# Minibinder substitutions against a sigma-70 region 2 protein

The target is an RNA polymerase sigma-70 region 2 domain-containing protein from Eubacteriales, and the sequence used may represent a single domain. Its binding site is largely helical, with a nonpolar patch bordered by charged side chains and loops.

Target sequence: MTDDEKIIDMFFERSEQGIRELDMKYGKICHNLSYNIVNNRQDAEECVNDAYLGAWNAIPPVRPNPLLAYIVKIVRNISLKIYWRKEAAKRSGHYKIALEEIEGCIADRKTVEDEIEARELARIIAGF

Starting minibinder, 63 residues: SPYTLAELLAMRETVRREYHAADARYLAGEKTPEMIARLDGLIDDMITVLSWRVQVEEEEAAQ

The predicted pose of the binder on its target:
Amino acid sequence: MTDDEKIIDMFFERSEQGIRELDMKYGKICHNLSYNIVNNRQDAEECVNDAYLGAWNAIPPVRPNPLLAYIVKIVRNISLKIYWRKEAAKRSGHYKIALEEIEGCIADRKTVEDEIEARELARIIAGF
Amino acid sequence: SPYTLAELLAMRETVRREYHAADARYLAGEKTPEMIARLDGLIDDMITVLSWRVQVEEEEAAQ
């Protein structure tokens, strides 16, 4: 995958390839995080695309490090705004995503397929 | 990367402990704007720590 510094260089050069490289590298993490917040595939896609536009407008001159932290924080903030807009009838002051869901999205890069494979492996190990 | 994997593991455990302690206070009734900001900041800290771990793991895989 493309190095983060090279992706940022593409943004500085105003090359739209930088957005495509960002999406190829971190798009699954961004989309999964947004989906966990908004629970709607189309809204999650819109949130992630809005985050890329935000990064495009901030870079240059911002040179974020780590790039993943930068983009994930933007995705989360946009996704929370959408969530609270739709939940206008609820007046709770705190979003309830557990820390473990953040950890799952970033640290484990899990998919449904990965979770199924991990459970099947655990069954095999336990049967010995 | 300014951190080793061992340092990032220790940082992750610290953030996890502080988050759960703050969350317990929040659930017990301390629902102040300051506590909400603290919980949100701890989430931001976890995002940062995990993002450095991804970067370090990529650097090690490229060797």

Helix 2 of the binder lies across target Leu68, Ala69, Val72, Leu99, Ile102 and Ile106, while helix 1 reaches target Leu99 and Glu103. All structures and changes in binding are computed, with a model scoring predicted interfaces in place of measurement. Each variant is built on, and compared with, the best design so far, called the current lead. Substitutions always refer to the binder.

## The C-terminal part of helix 2

Glu58Asn underperforms the starting design in silico. The glutamate forms a salt bridge with target Lys25, although it also lies near the like-charged Asp4. Asparagine gives up both relationships and hydrogen-bonds to target Arg109. The salt bridge seems to be worth more than the new bond and the relief from repulsion together.

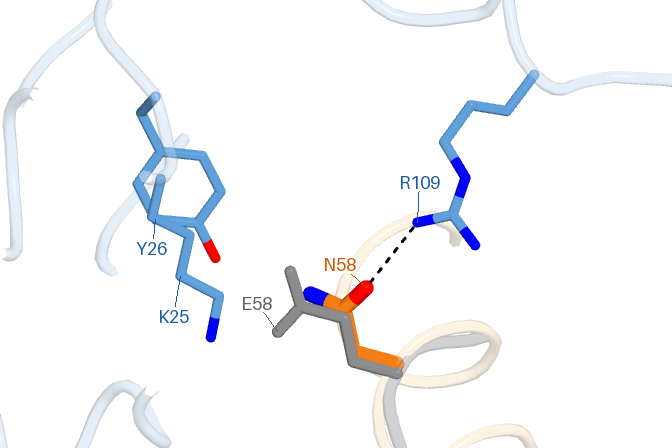
Glu58Asn near target Lys25, Tyr26 and Arg109, with the old binder overlaid on the new pose, the old side chain in gray, the new in orange and target residues in blue. Dashes in these pictures mark polar contacts in a single prediction; only those that persist from model to model count as bonds in the text.

Ser51Val underperforms by a wide margin. Serine fits against target Pro66, Leu68 and Ala69 and hydrogen-bonds to the Ala69 backbone. Valine keeps these neighbors but has no hydroxyl to make the bond. Nearby, binder Val54 shifts from target Leu68 to Ile106, and binder Glu58 loses its bridge to Lys25, suggesting that the branched side chain displaces this end of the helix.

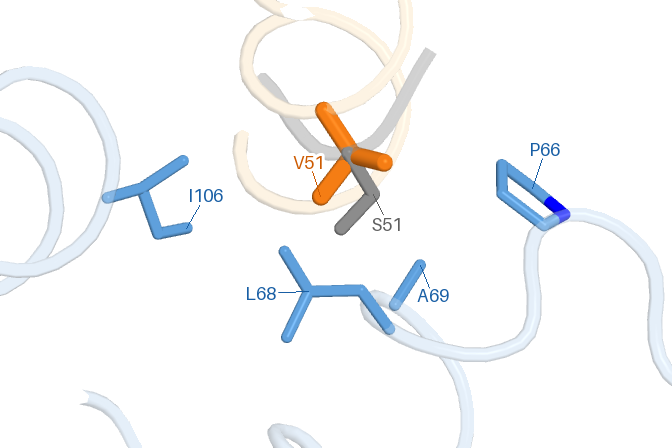
Ser51Val with target Pro66, Leu68, Ala69 and Ile106.

## The central face of helix 2

With Asp44Arg, the design falls far below the current lead in silico. The aspartate rests against target Lys73 and pairs with Arg76, whereas the variant has no reliably predicted binding mode. Placing a positive charge beside these basic residues probably turns attraction into repulsion.

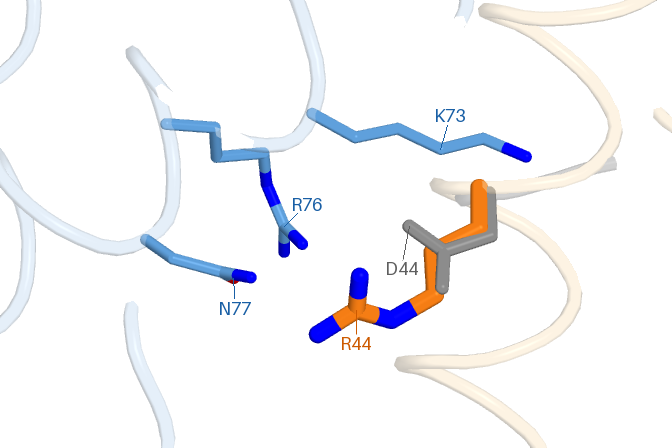
Asp44Arg overlaid on the earlier pose, with target Lys73, Arg76 and Asn77.

Ile43Asp also underperforms heavily. Isoleucine nestles among target Leu99, Ile102 and Arg76, and with aspartate the model cannot settle on a complex. Despite the nearby arginine, the position appears to need nonpolar bulk, and a carboxylate is costly to bury.

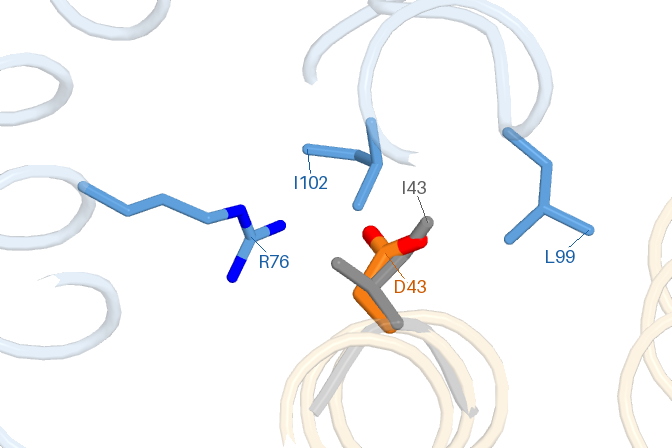
Ile43Asp overlaid on the earlier pose, with target Arg76, Leu99 and Ile102.

Combining Ile47Met, Ser51Ile and Trp52Phe gives a variant that greatly underperforms. In the current lead, Ile47 contacts target Ala69, Val72, Lys73 and Ile102, Ser51 bonds to the Ala69 backbone, and Trp52 covers Asn65 and Pro66. No dependable pose emerges for the variant. Losing the serine is a plausible cause, given the valine result, but the effects cannot be separated.

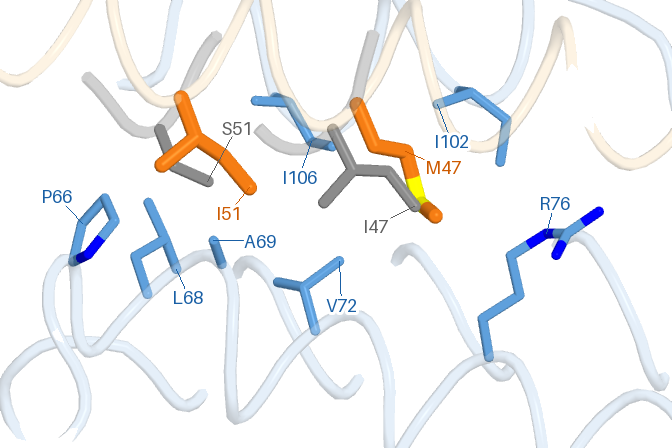
Ile47Met and Ser51Ile with target Pro66, Leu68, Ala69, Val72 and Ile102.

Ser51Gln sharply underperforms in silico, and its placement on the target is uncertain. Glutamine can donate a hydrogen bond, but it is probably too long for the space that serine occupies beside target Pro66, Leu68 and Ala69. Polarity alone does not seem sufficient here.

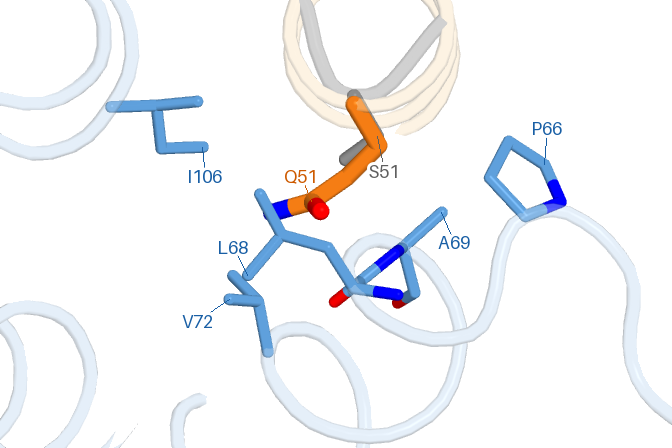
Ser51Gln overlaid on the earlier pose, with target Pro66, Leu68 and Ala69.

A large predicted loss also follows Ile43Gly. Glycine removes the side chain that meets target Arg76, Leu99 and Ile102, and no convincing complex is found. As with aspartate, missing hydrophobic contact is the likely cause, and glycine may weaken the helix too.

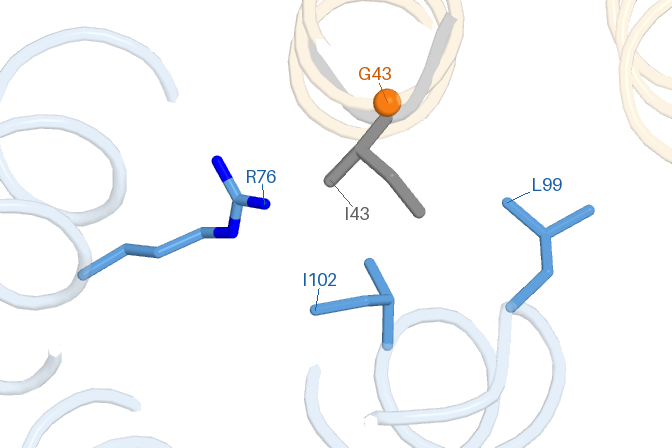
Ile43Gly overlaid on the earlier pose, with target Arg76, Leu99 and Ile102.

Ser51Trp underperforms severely and leaves the binding geometry unresolved. The indole ring presumably cannot fit where serine approaches the backbone of target Ala69. Branched, polar and aromatic replacements all point to a tight site suited to a small hydrogen-bonding residue.

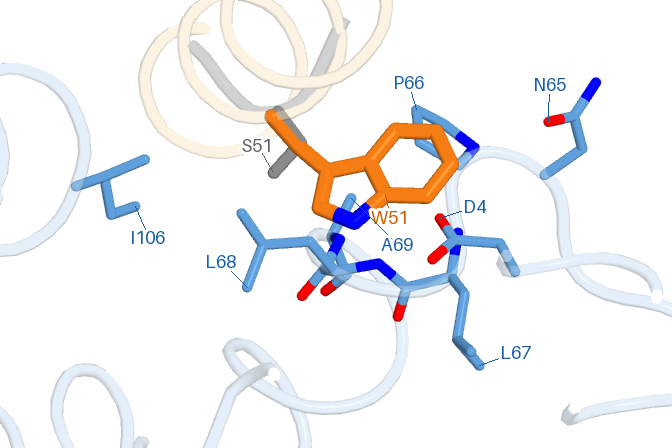
Ser51Trp overlaid on the earlier pose, with target Asn65, Pro66, Leu68 and Ala69.

## The flanks of helix 2

Thr48Asp outperforms the starting design in silico and becomes the current lead. The threonine's hydrogen bond to target Lys73 gives way to a salt bridge with the same residue. Aspartate's oxygens extend farther from the backbone than the threonine hydroxyl and may meet the lysine more favorably, with a complementary charge as well.

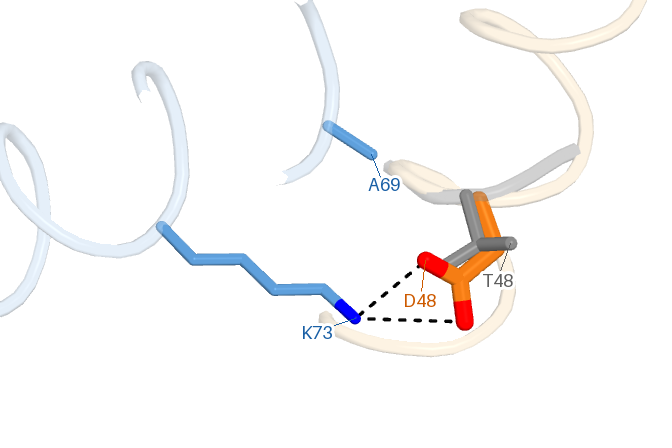
Thr48Asp with target Ala69 and Lys73.

Together, Asp40His, Met46Gln and Val54Thr underperform the new lead by a large margin. They remove the carboxylate paired with target Arg76, and they put polar groups where methionine touches target Leu99 and Glu103 and where valine touches Leu68. The variant cannot be placed with confidence, and any of these changes could contribute.

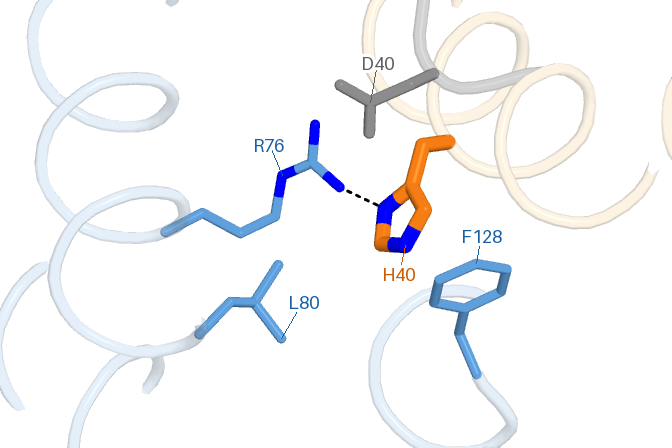
Asp40His with target Arg76, Leu80 and Phe128.

Val54Gly alone is far behind the current lead in silico. Valine covers target Leu68, whereas the glycine variant has no well-defined pose. The loss may reflect an uncovered leucine, a more flexible helix, or both.

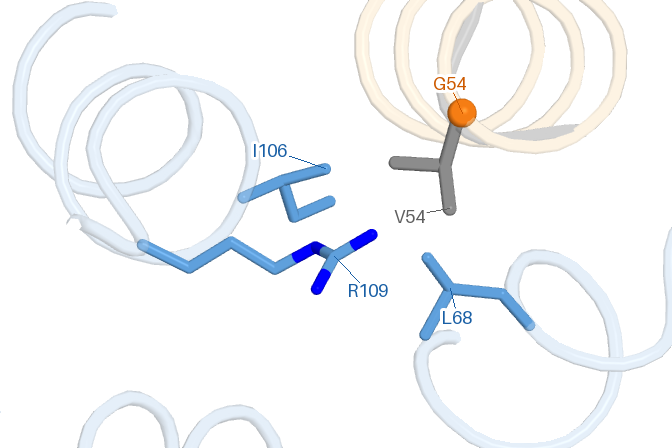
Val54Gly overlaid on the earlier pose, with target Leu68, Ile106 and Arg109.

Asp48Asn performs about on par with the current lead, so aspartate stays. The salt bridge to target Lys73 becomes a hydrogen bond, while binder Arg53 gains contact and a salt bridge with target Asp108. Either a polar group of this shape suffices at position 48, or the new pairing offsets the lost charge.

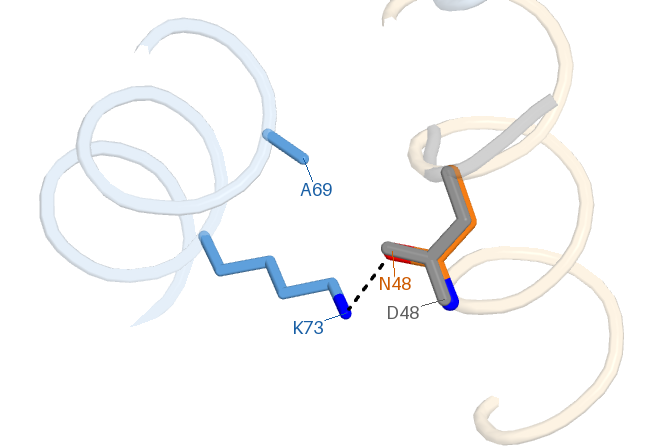
Asp48Asn with target Ala69 and Lys73.

The variant carrying Tyr19Leu, Asp44Val and Ile47Thr strongly underperforms. In the current lead, Tyr19 lies on target Ala98 and Leu99, Asp44 meets Lys73 and bridges to Arg76, and Ile47 contacts Ala69, Val72, Lys73 and Ile106. The model finds no reliable arrangement for the variant. Losing both an acid and nonpolar bulk could explain this, although no single substitution can be blamed.

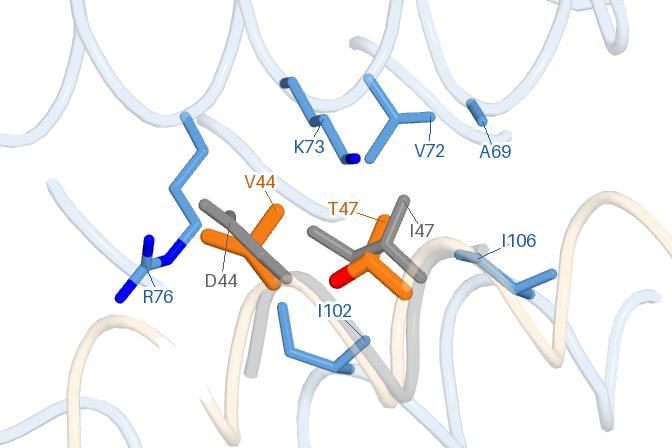
Ile47Thr and Asp44Val overlaid on the earlier pose, with target Ala69, Val72, Lys73, Arg76 and Ile106.

Trp52Phe, now on its own, outperforms the current lead in silico and is carried forward. Both rings lie against target Asn65 and Pro66, so the contacts do not explain the gain, though the smaller ring may fit the loop more easily. The result suggests that this substitution was not what harmed the earlier combination with Ile47Met and Ser51Ile.

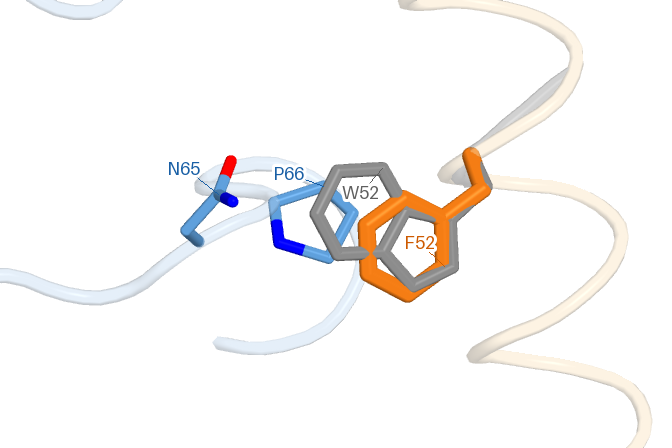
Trp52Phe with target Asn65 and Pro66, the old binder overlaid on the new pose.

Leu50Ile roughly matches the current lead, and leucine is retained. Isoleucine keeps contact with target Glu103 and Ile106 but no longer reaches Ile102. The position seems to tolerate some change in shape when size and nonpolar character are preserved.

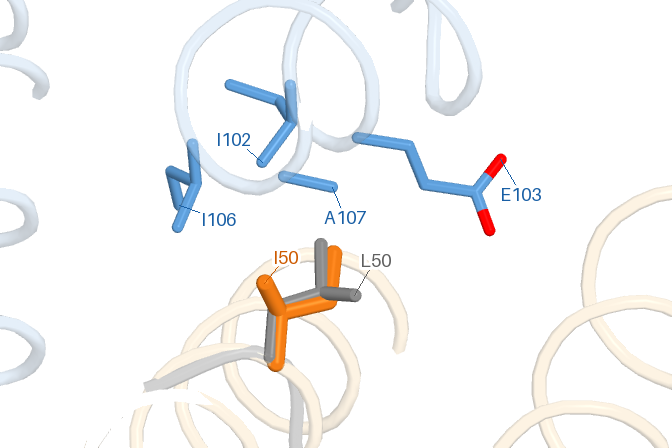
Leu50Ile with target Ile102, Glu103, Ile106 and Ala107.

## Helix 1 and the periphery

Ala6Glu, Ala21Lys and Asp23Glu jointly outperform the current lead in silico, and all are adopted. None of these helix 1 positions touches the target consistently, before or after, so contacts offer no explanation. Altered surface charge or helix stability may contribute, as glutamate favors helices more than aspartate does, but the credit cannot be divided.

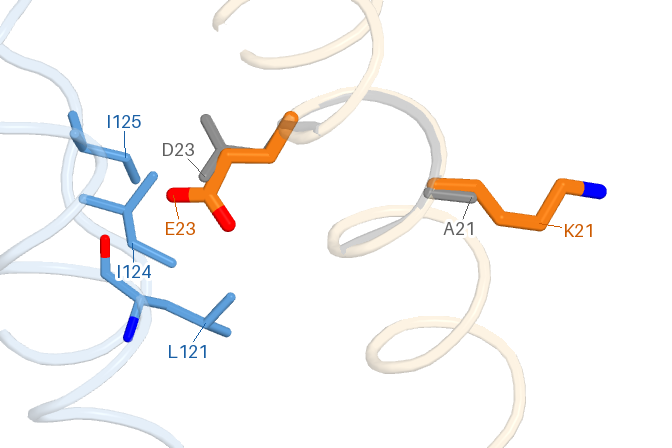
Asp23Glu and Ala21Lys with target Leu121, Ile124 and Ile125, the old binder overlaid on the new pose.

Glu23Tyr, Asp40Glu and Glu57Asp together underperform substantially. Of the original residues, only Asp40 has a steady target contact, its salt bridge with Arg76, and the variant yields no trustworthy pose. Lengthening this acid might disturb the pairing, but effects from the other substitutions cannot be excluded.

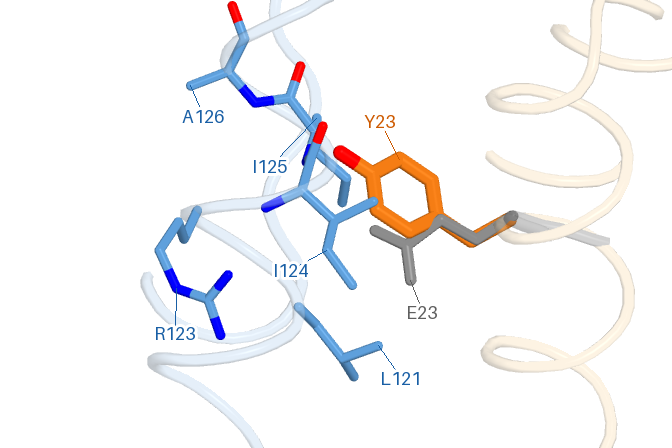
Glu23Tyr overlaid on the earlier pose, with target Leu121, Arg123, Ile124 and Ile125.

## The resulting interface

The best design carries Ala6Glu, Ala21Lys, Asp23Glu, Thr48Asp and Trp52Phe. It far outperforms the starting design in silico, and its interface is predicted with confidence.

Final sequence: SPYTLEELLAMRETVRREYHKAEARYLAGEKTPEMIARLDGLIDDMIDVLSFRVQVEEEEAAQ

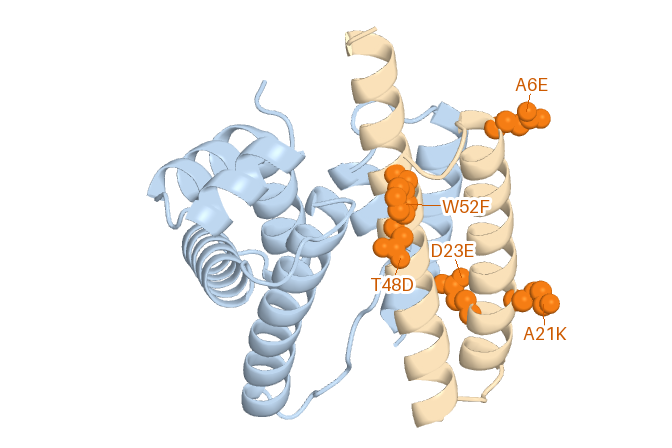
The final complex, with the target in pale blue, the binder in pale orange and side chains that differ from the start as orange spheres.

The predictions favor a helix that presents nonpolar side chains to target Leu68, Val72, Leu99, Ile102 and Ile106. Binder Ile43, Met46, Ile47, Leu50 and Val54 supply them, with single substitutions supporting the need at positions 43 and 54 and showing some latitude at 50. Position 51 favors serine, small enough to reach the backbone of target Ala69. At position 52, phenylalanine is preferred to tryptophan against the target's Asn65–Pro66 loop, where binder Gln55 also forms a hydrogen bond.

Around this core, the modelled interface pairs binder Asp40 and Asp44 with target Arg76, Asp48 with target Lys73, and Glu58 with target Lys25, although asparagine serves about as well at 48. From helix 1, Arg12 and Arg16 pair with target Glu103 and Tyr19 covers target Leu99, but none of these is tested alone. The predictions argue against larger residues at binder position 51, glycine at 43 or 54, an acid at 43, a positive charge at 44, and trading the acid at 58 for asparagine.